Student: The target is a bacterial 5'-nucleotidase: MKRTYVKLLTVAGLTGCFLFTSCRSAQETTARYEISKVEGNMITIDSTWDANPDKKATTVLKPYKDKVDAMMYEVIGTSEMKMDKGTPESLLSNLVASVLQEAAAQVLGKPADMGLVNMGGLRNILPKGDITVGAVFEILPFENSLCVLTMKGTDMKRLFKAIASLHGEGVSGIRLEINKKGELLNATIGGKPVVDDQLYTVATIDYLADGNGRMDAFLQAEKRECPEDATLRGLFLDYVRKQTAEGKIITSKLDGRITVK

The starting design is an 88-residue minibinder: SRRQRRRIRAILAAAREVHAELQPLYNRHPDDDDISSAALQAMYLYFIVEAVVPDDLSEEELEEIIEALEEELEEIEEALEELKERHR

Here is the predicted structure of the unmutated complex.
């Protein structure tokens, strides 16, 4: 069921392997990916480990850890640039929000009017070059579900004011102008003014759809649809694999989705 | 054995529960990297459990694996409790 879908895509221990190299204080703490992996067996002296009572348990699990590592090291695509998160908008948040917006088609038969992801939900950068399964797990370590909300324009305006108060979040399909105090100055959806009585669709994650992260406006949605087997992490993995199968590299841009005046 | 398979399923469920319990902590304390690290460790553990194929193993081999998995589970459960206390 849910686990079967997740099992193909859900291997995160590689994060620990990369964090392992960054957490190594005694050795090299950066950049030297898995030279340390080869030399990680070179913890300096085996005889100094005779006081380690867990040596047998570590050996017993190694074949299974290696299988998980192999899944995590799978390269699924290529990123044109390094992407990080940041307010008011960023390369990574723009990309992830756009993936949510497009993925709403599985619910709506077309993209949502807007995508939304919180900056705090993006836990690591996307490096330039090879994109591994493990890199995606480091960015998205939790299993948040896609949720599609149908909302009136008045509730969309409340949502936008909340985003402004946070000085930005990951969005797609909209443009916001905000000031340095976190006040909303202007908003458009699909290049048009917000119409109070019109219904709009927002693709987001269950955490935000529940009203967390100041997104209380979602609690007034006319409709909420959260497909059972659609997680943001799974959708992002599928997106990367699909782009790669079409001969494309993964890219993003800053295009003024949220501007501070 | 049936008992061994039951223990494996219990370990899997417990590791997933640790991961799930870390999510509200992460949401309230996004700057504490130990929460994200613990979540990834818990996720790594339940992927390891899923990689075990009991039918390929003797009962003695499977017992050793189960005991090792229980040690790993105890470690992530302790990490969860420490993080809960830190942010109480």
């Amino acid at each position: 069921m849910k686990r079967t879908y997740v099992k193909l895509l859900t291997v995160a221990g590689l994060t620990g392997c990369f964090l392992f190299t960054s957490c190594r204080s005694a050795q090299e703490t950066t950049a030297r990916y898995e030279i340390s992996k080869v030399e990680g067996n070179m913890i300096t002296i085996d005889s100094t480990w005779d006081a380690n009572p867990d040596k047998k348990a570590t050996t017993v699990l190694k074949p299974y850890k290696d299988k998980v590592d192999a899944m995590m090291y799978e390269v699924i695509g290529t990123s044109e640039m390094k992407m990080d998160k940041g307010t008011p908008e960023s390369l990574l948040s723009n990309l992830v929000a756009s993936v949510l917006q497009e993925a709403a088609a599985q619910v709506l038969g077309k993209p949502a009017d807007m995508g939304l992801v919180n900056m705090g939900g993006l836990r690591n950068i996307l490096p330039k070059g090879d994109i591994t399964v493990g890199a995606v797990f480091e960015i998205l370590p939790f299993e948040n579900s896609l949720c599609v909300l149908t909302m009136k324009g008045t509730d969309m305006k409340r949502l936008f004011k909340a985003i402004a108060s946070l000085h930005g979040e990951g969005v797609s399909g909209i443009r916001l102008e905000i000031n340095k105090k976190g006040e909303l100055l202007n908003a458009t959806i699909g290049g048009k003014p917000v119409v109070d009585d019109q219904l709009y669709t927002v693709a987001t994650i269950d955490y935000l759809a529940d009203g967390n992260g100041r997104m209380d406006a979602f609690l007034q949605a006319e409709k909420r649809e959260c497909p059972e087997d659609a997680t943001l992490r799974g959708l992002f993995l599928d997106y990367v694999r699909k782009q790669t199968a079409e001969g494309k590299i993964i890219t993003s841009k800053l295009d003024g989705r949220i501007t501070v005046k | 054995s049936r008992r061994q398979r039951r223990r494996i399923r219990a370990i899997l469920a417990a590791a997933r529960e640790v991961h799930a319990e870390l999510q509200p902590l992460y949401n309230r304390h996004p700057d504490d990297d130990d929460i994200s690290s613990a979540a990834l460790q818990a996720m790594y553990l339940y992927f390891i459990v899923e990689a075990v194929v009991p039918d390929d193993l003797s009962e003695e081999e499977l017992e050793e694996i189960i005991e090792a998995l229980e040690e790993e589970l105890e470690e992530i459960e302790e990490a969860l409790e420490e993080l809960k206390e830190r942010h109480r």

How does it sit?

Tutor: Every structure and binding effect here is computed, not measured. On binder helix 1, H19, Q23 and Y26 gather around target F142, while N27 meets target Y207. On helix 2, S36 hydrogen-bonds to target R123, and L40, M43 and F47 cover a nonpolar patch including target P141, F137 and V68. Helix 3 lies against target A57, V60, L61 and Y64.

Student: What does the first trial, Q23L+E50Y, do?

Tutor: It is predicted to bind far worse. Leucine keeps position 23 against target F142, and binder Y50 reaches target V11, where glutamate had no lasting partner. The binder shifts, but these contacts don't explain the loss. The start remains the working design.

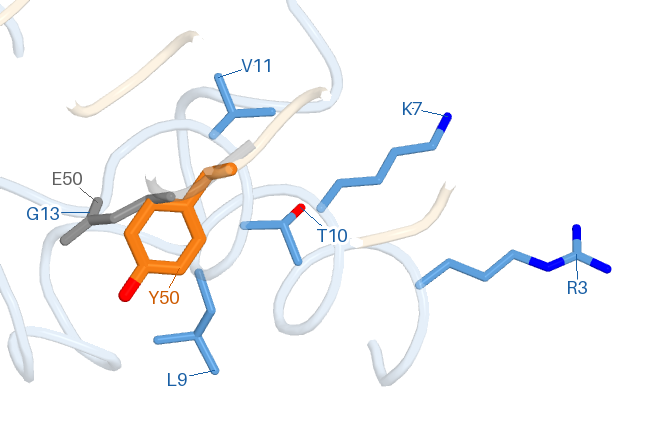
E50Y near target T10 and V11, with the old side chain gray, the new one orange and target residues blue. The close-ups each come from a single predicted structure, whose polar contacts are dashed; a bond that most other predictions lack is treated as absent in the text.

Student: And R16K+N27M?

Tutor: This is expected to help, and it becomes the working design. On helix 1, position 16 stays free of steady contact, while methionine replaces asparagine against target Y207. A flexible nonpolar chain may suit that ring better, though neither edit is tested alone. Binder Y26 also settles against target G121 and P141.

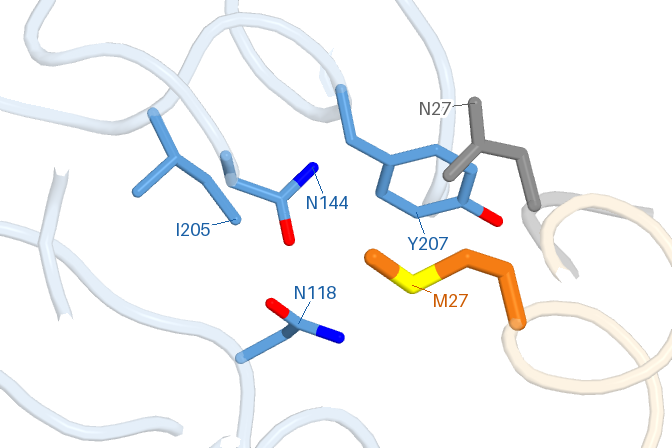
N27M beside target N144, I205 and Y207.

Student: What about D32E+A79M?

Tutor: Predicted binding hardly changes, so neither is kept. Binder loop residue 32 only grazes target R123 with either acid, and position 79 on helix 3 finds no regular partner before or after.

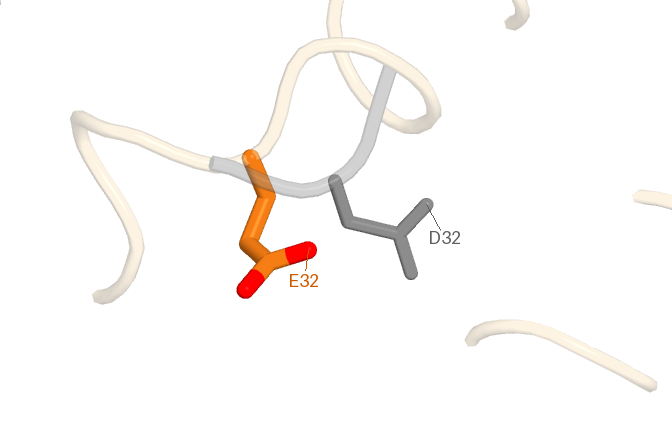
D32E, with no target residue near enough to draw.

Student: How does L22I+E72S fare?

Tutor: It is predicted to bind more weakly and is dropped. Binder L22 rests on target F142, whereas isoleucine loses touch. Binder E72 trades a salt bridge to target K55 for serine's faint contact with target L61. Either loss might matter, as might the new residues' lower preference for helices.

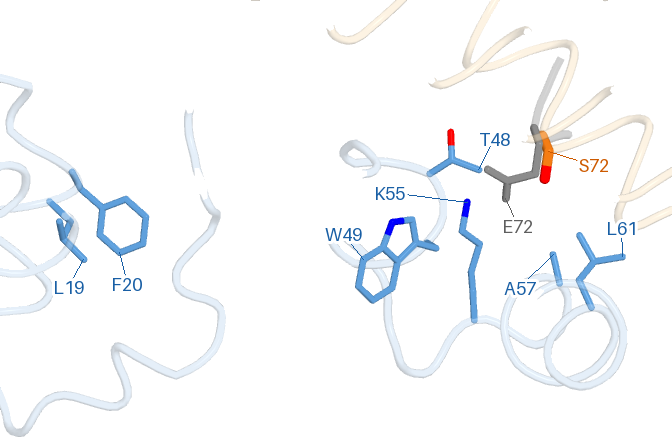
E72S near target K55, A57 and L61.

Student: What happens with S36Q+A51L?

Tutor: These helix 2 edits are expected to hurt badly. Glutamine retains serine's hydrogen bond to target R123 and adds one to the backbone of target E138. Alanine nestles against target Y64, but leucine merely brushes it and its neighbours. Perhaps that spot needs a small residue, though either edit could be responsible. Both are discarded.

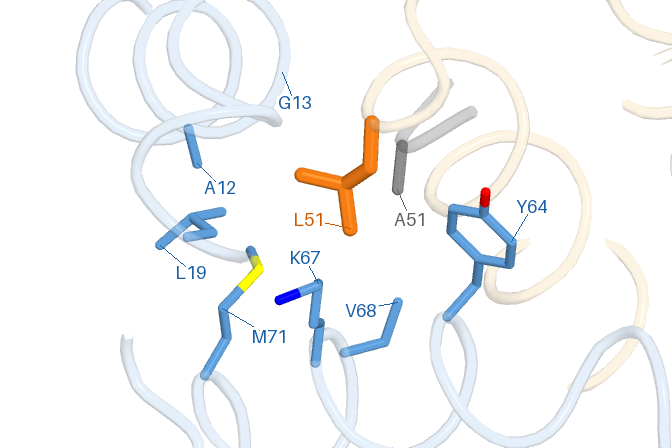
A51L among target Y64, K67, V68 and M71.

Student: And I65W+L69V, on helix 3?

Tutor: The pair is predicted to bind worse, so the working design stands. Tryptophan keeps target Y64 but exchanges target V60 for L61, which binder position 69 still touches as valine. Binder A51 loses target Y64, suggesting that the altered bulk disturbs the neighbouring helix's fit.

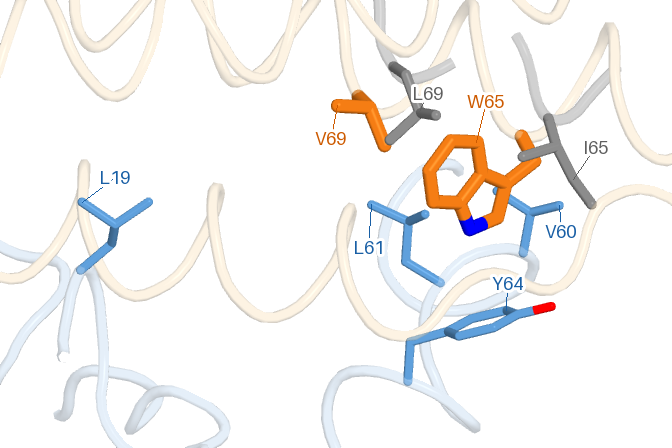
I65W+L69V beside target V60, L61 and Y64.

Student: What does Q23M+P30Y give?

Tutor: Much weaker predicted binding, and neither edit stays. Binder M23 still meets target F142. In the loop, tyrosine preserves proline's contact with target G120 and adds a hydrogen bond from its backbone to target R123. Those contacts leave the loss unexplained; proline's rigidity or glutamine's polarity may matter.

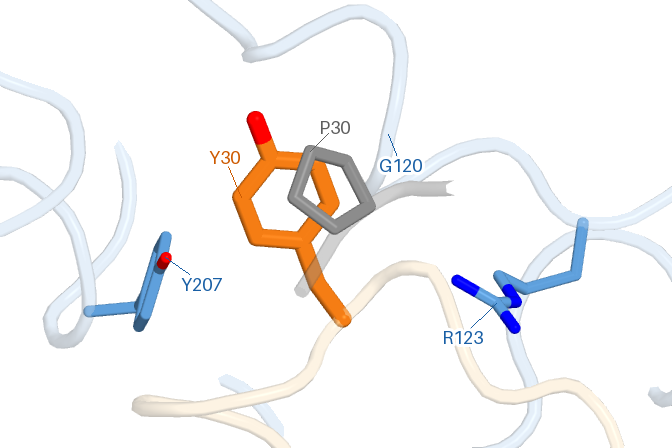
P30Y near target G120, R123 and Y207.

Student: How about L40K+E75Q?

Tutor: It is expected to hurt greatly and is set aside. Binder L40 fits against target F137, E138 and P141, while lysine offers only a salt bridge to E138. A charge plausibly substitutes poorly for that nonpolar cover. However, binder position 75 also loses its bridge to target K55.

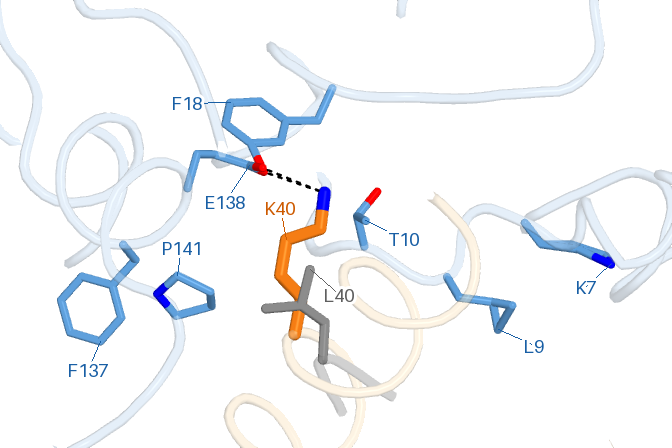
L40K beside target F137, E138 and P141.

Student: And A42L+L45V?

Tutor: This trial is predicted to bind far more weakly and goes no further. Neither helix 2 position steadily touches the target, before or after. The effect may come through the binder's own packing: the pose moves, and binder H19 switches its hydrogen bond from the backbone of target P141 to that of E143.

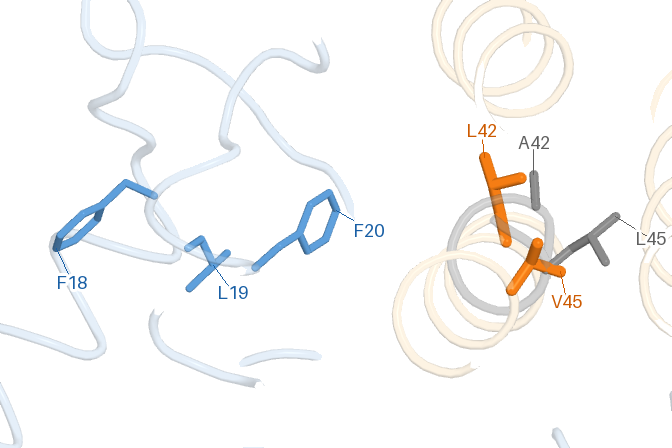
A42L+L45V with target F18, L19 and F20.

Student: What comes of E64I+E82H?

Tutor: Binding is expected to stay about level, so nothing is adopted. On helix 3, isoleucine lies against target K56 and A57, where glutamate just skimmed target V60. Position 82 loses its hold on target R3. Gains and losses may cancel.

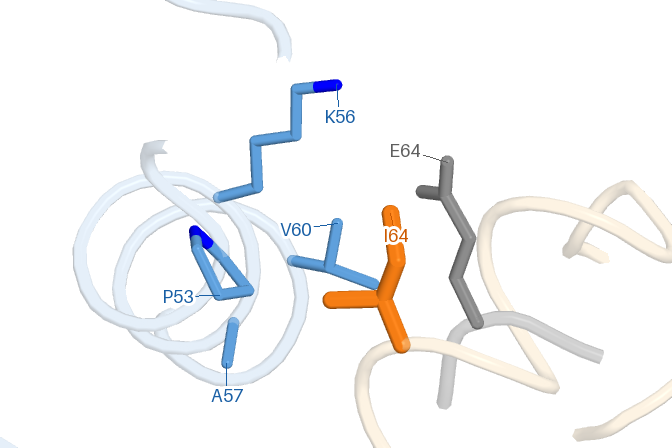
E64I near target K56, A57 and V60.

Student: And D34E+E75M?

Tutor: No real change is predicted, and the working design holds. Binder position 34 loses a slight touch on target K7, and binder positions 72 and 75 both lose salt bridges to target K55. Those bridges therefore look dispensable, which points toward L40K as the earlier problem in L40K+E75Q.

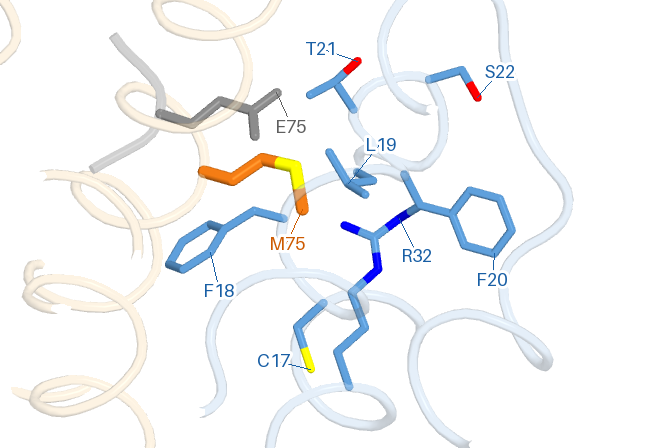
E75M with target F18, L19, F20 and R32.

Student: What about E78D+A79T?

Tutor: It is predicted to bind about equally well and isn't retained. These helix 3 positions have no lasting target contact in either form. Binder E72 swaps target K55 for K65 as its salt-bridge partner.

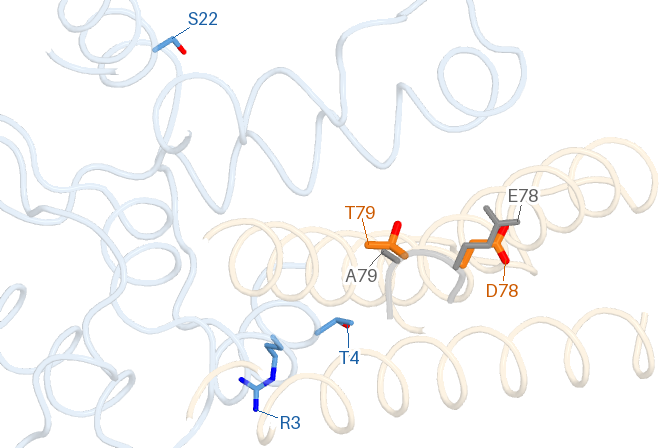
E78D+A79T near target R3, T4 and S22.

Student: How does Y26G+E61L do?

Tutor: It is predicted to bind more tightly and becomes the working design. Binder Y26 touched target G121, R123, P141 and F142; glycine keeps only the hydrogen bond from its backbone to R123. On helix 3, the new leucine lightly touches target V60, where glutamate had no steady partner. Removing the ring may let helix 1 reseat, since binder H19, Q23 and M27 gain target E143, N144 and G121, respectively. Still, the credit belongs to the pair.

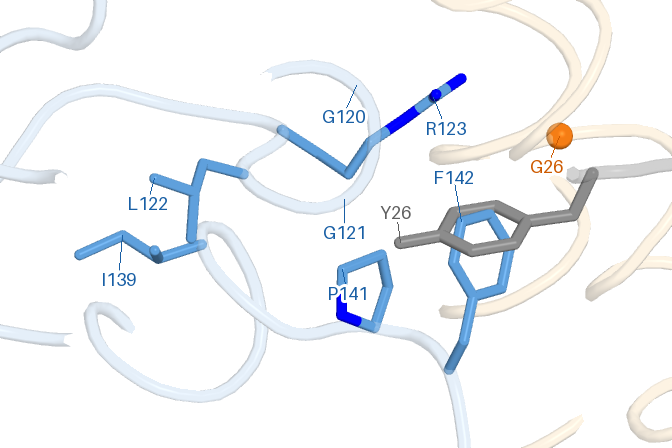
Y26G among target G121, R123, P141 and F142.

Student: And I35W+M43W?

Tutor: The prediction is essentially unchanged, so neither is carried forward. Binder position 35 meets target F142 either way. Binder M43 covers target F137 and P141; tryptophan keeps F137, hydrogen-bonds to the P141 backbone and reaches target E143 and R233. Binder H19 loses its own bond to that backbone, possibly offsetting the gain.

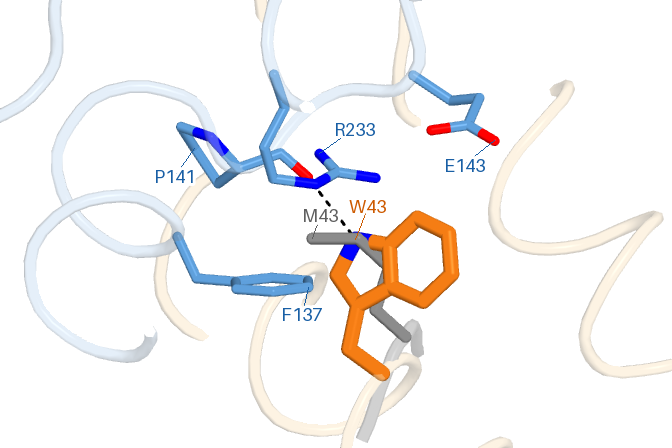
M43W beside target F137, P141, E143 and R233.

Student: What does M43T+Y44V do?

Tutor: It is expected neither to help nor to hurt, and is left out. Threonine keeps target F137 but loses P141. Binder Y44 lies against target W49 and V68 and hydrogen-bonds to target D69, while valine scarcely reaches target V68 and M72. Those lost contacts appear nonessential.

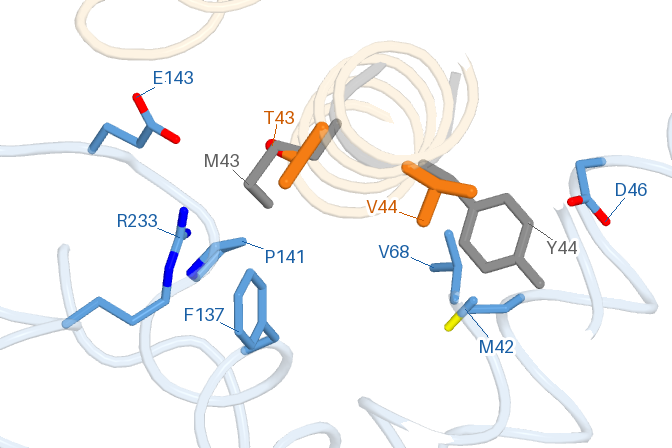
M43T+Y44V near target V68, F137 and P141.

Student: Which design is best overall?

Tutor: The one carrying R16K+N27M and Y26G+E61L. It is predicted to bind far better than the start, with a confidently modelled interface: SRRQRRRIRAILAAAKEVHAELQPLGMRHPDDDDISSAALQAMYLYFIVEAVVPDDLSEELLEEIIEALEEELEEIEEALEELKERHR

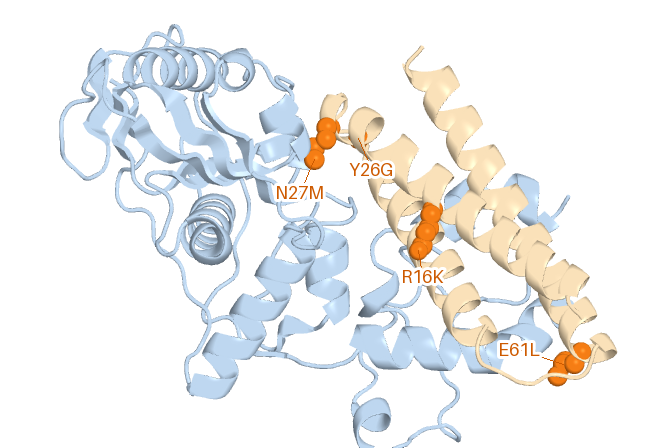
The final complex, with the target pale blue, the binder pale orange and side chains that differ from the start as orange spheres.

Student: So what does this target want from a binder?

Tutor: The predictions favor nonpolar cover over two regions. Binder I35, A39, L40 and M43 meet the patch formed by target F137, P141 and F142. Binder F47, I48, A51, V52, I65, A68 and L69 follow the target helix from A57 to M72. Hydrogen bonds border these, from binder H19 to the target P141 backbone and from binder S36 and nearby backbone to target R123.

Because the edits come in pairs, single-position preferences are inferences. On the binder, the predictions favor methionine at 27 against target Y207, glycine at 26, leucine at 40 and small alanine at 51, while 43 and 44 tolerate different sizes. They disfavor a charge at 40, nonpolar replacements for Q23, and reshaping 42 with 45 or 65 with 69. Extra contacts alone don't ensure tighter predicted binding.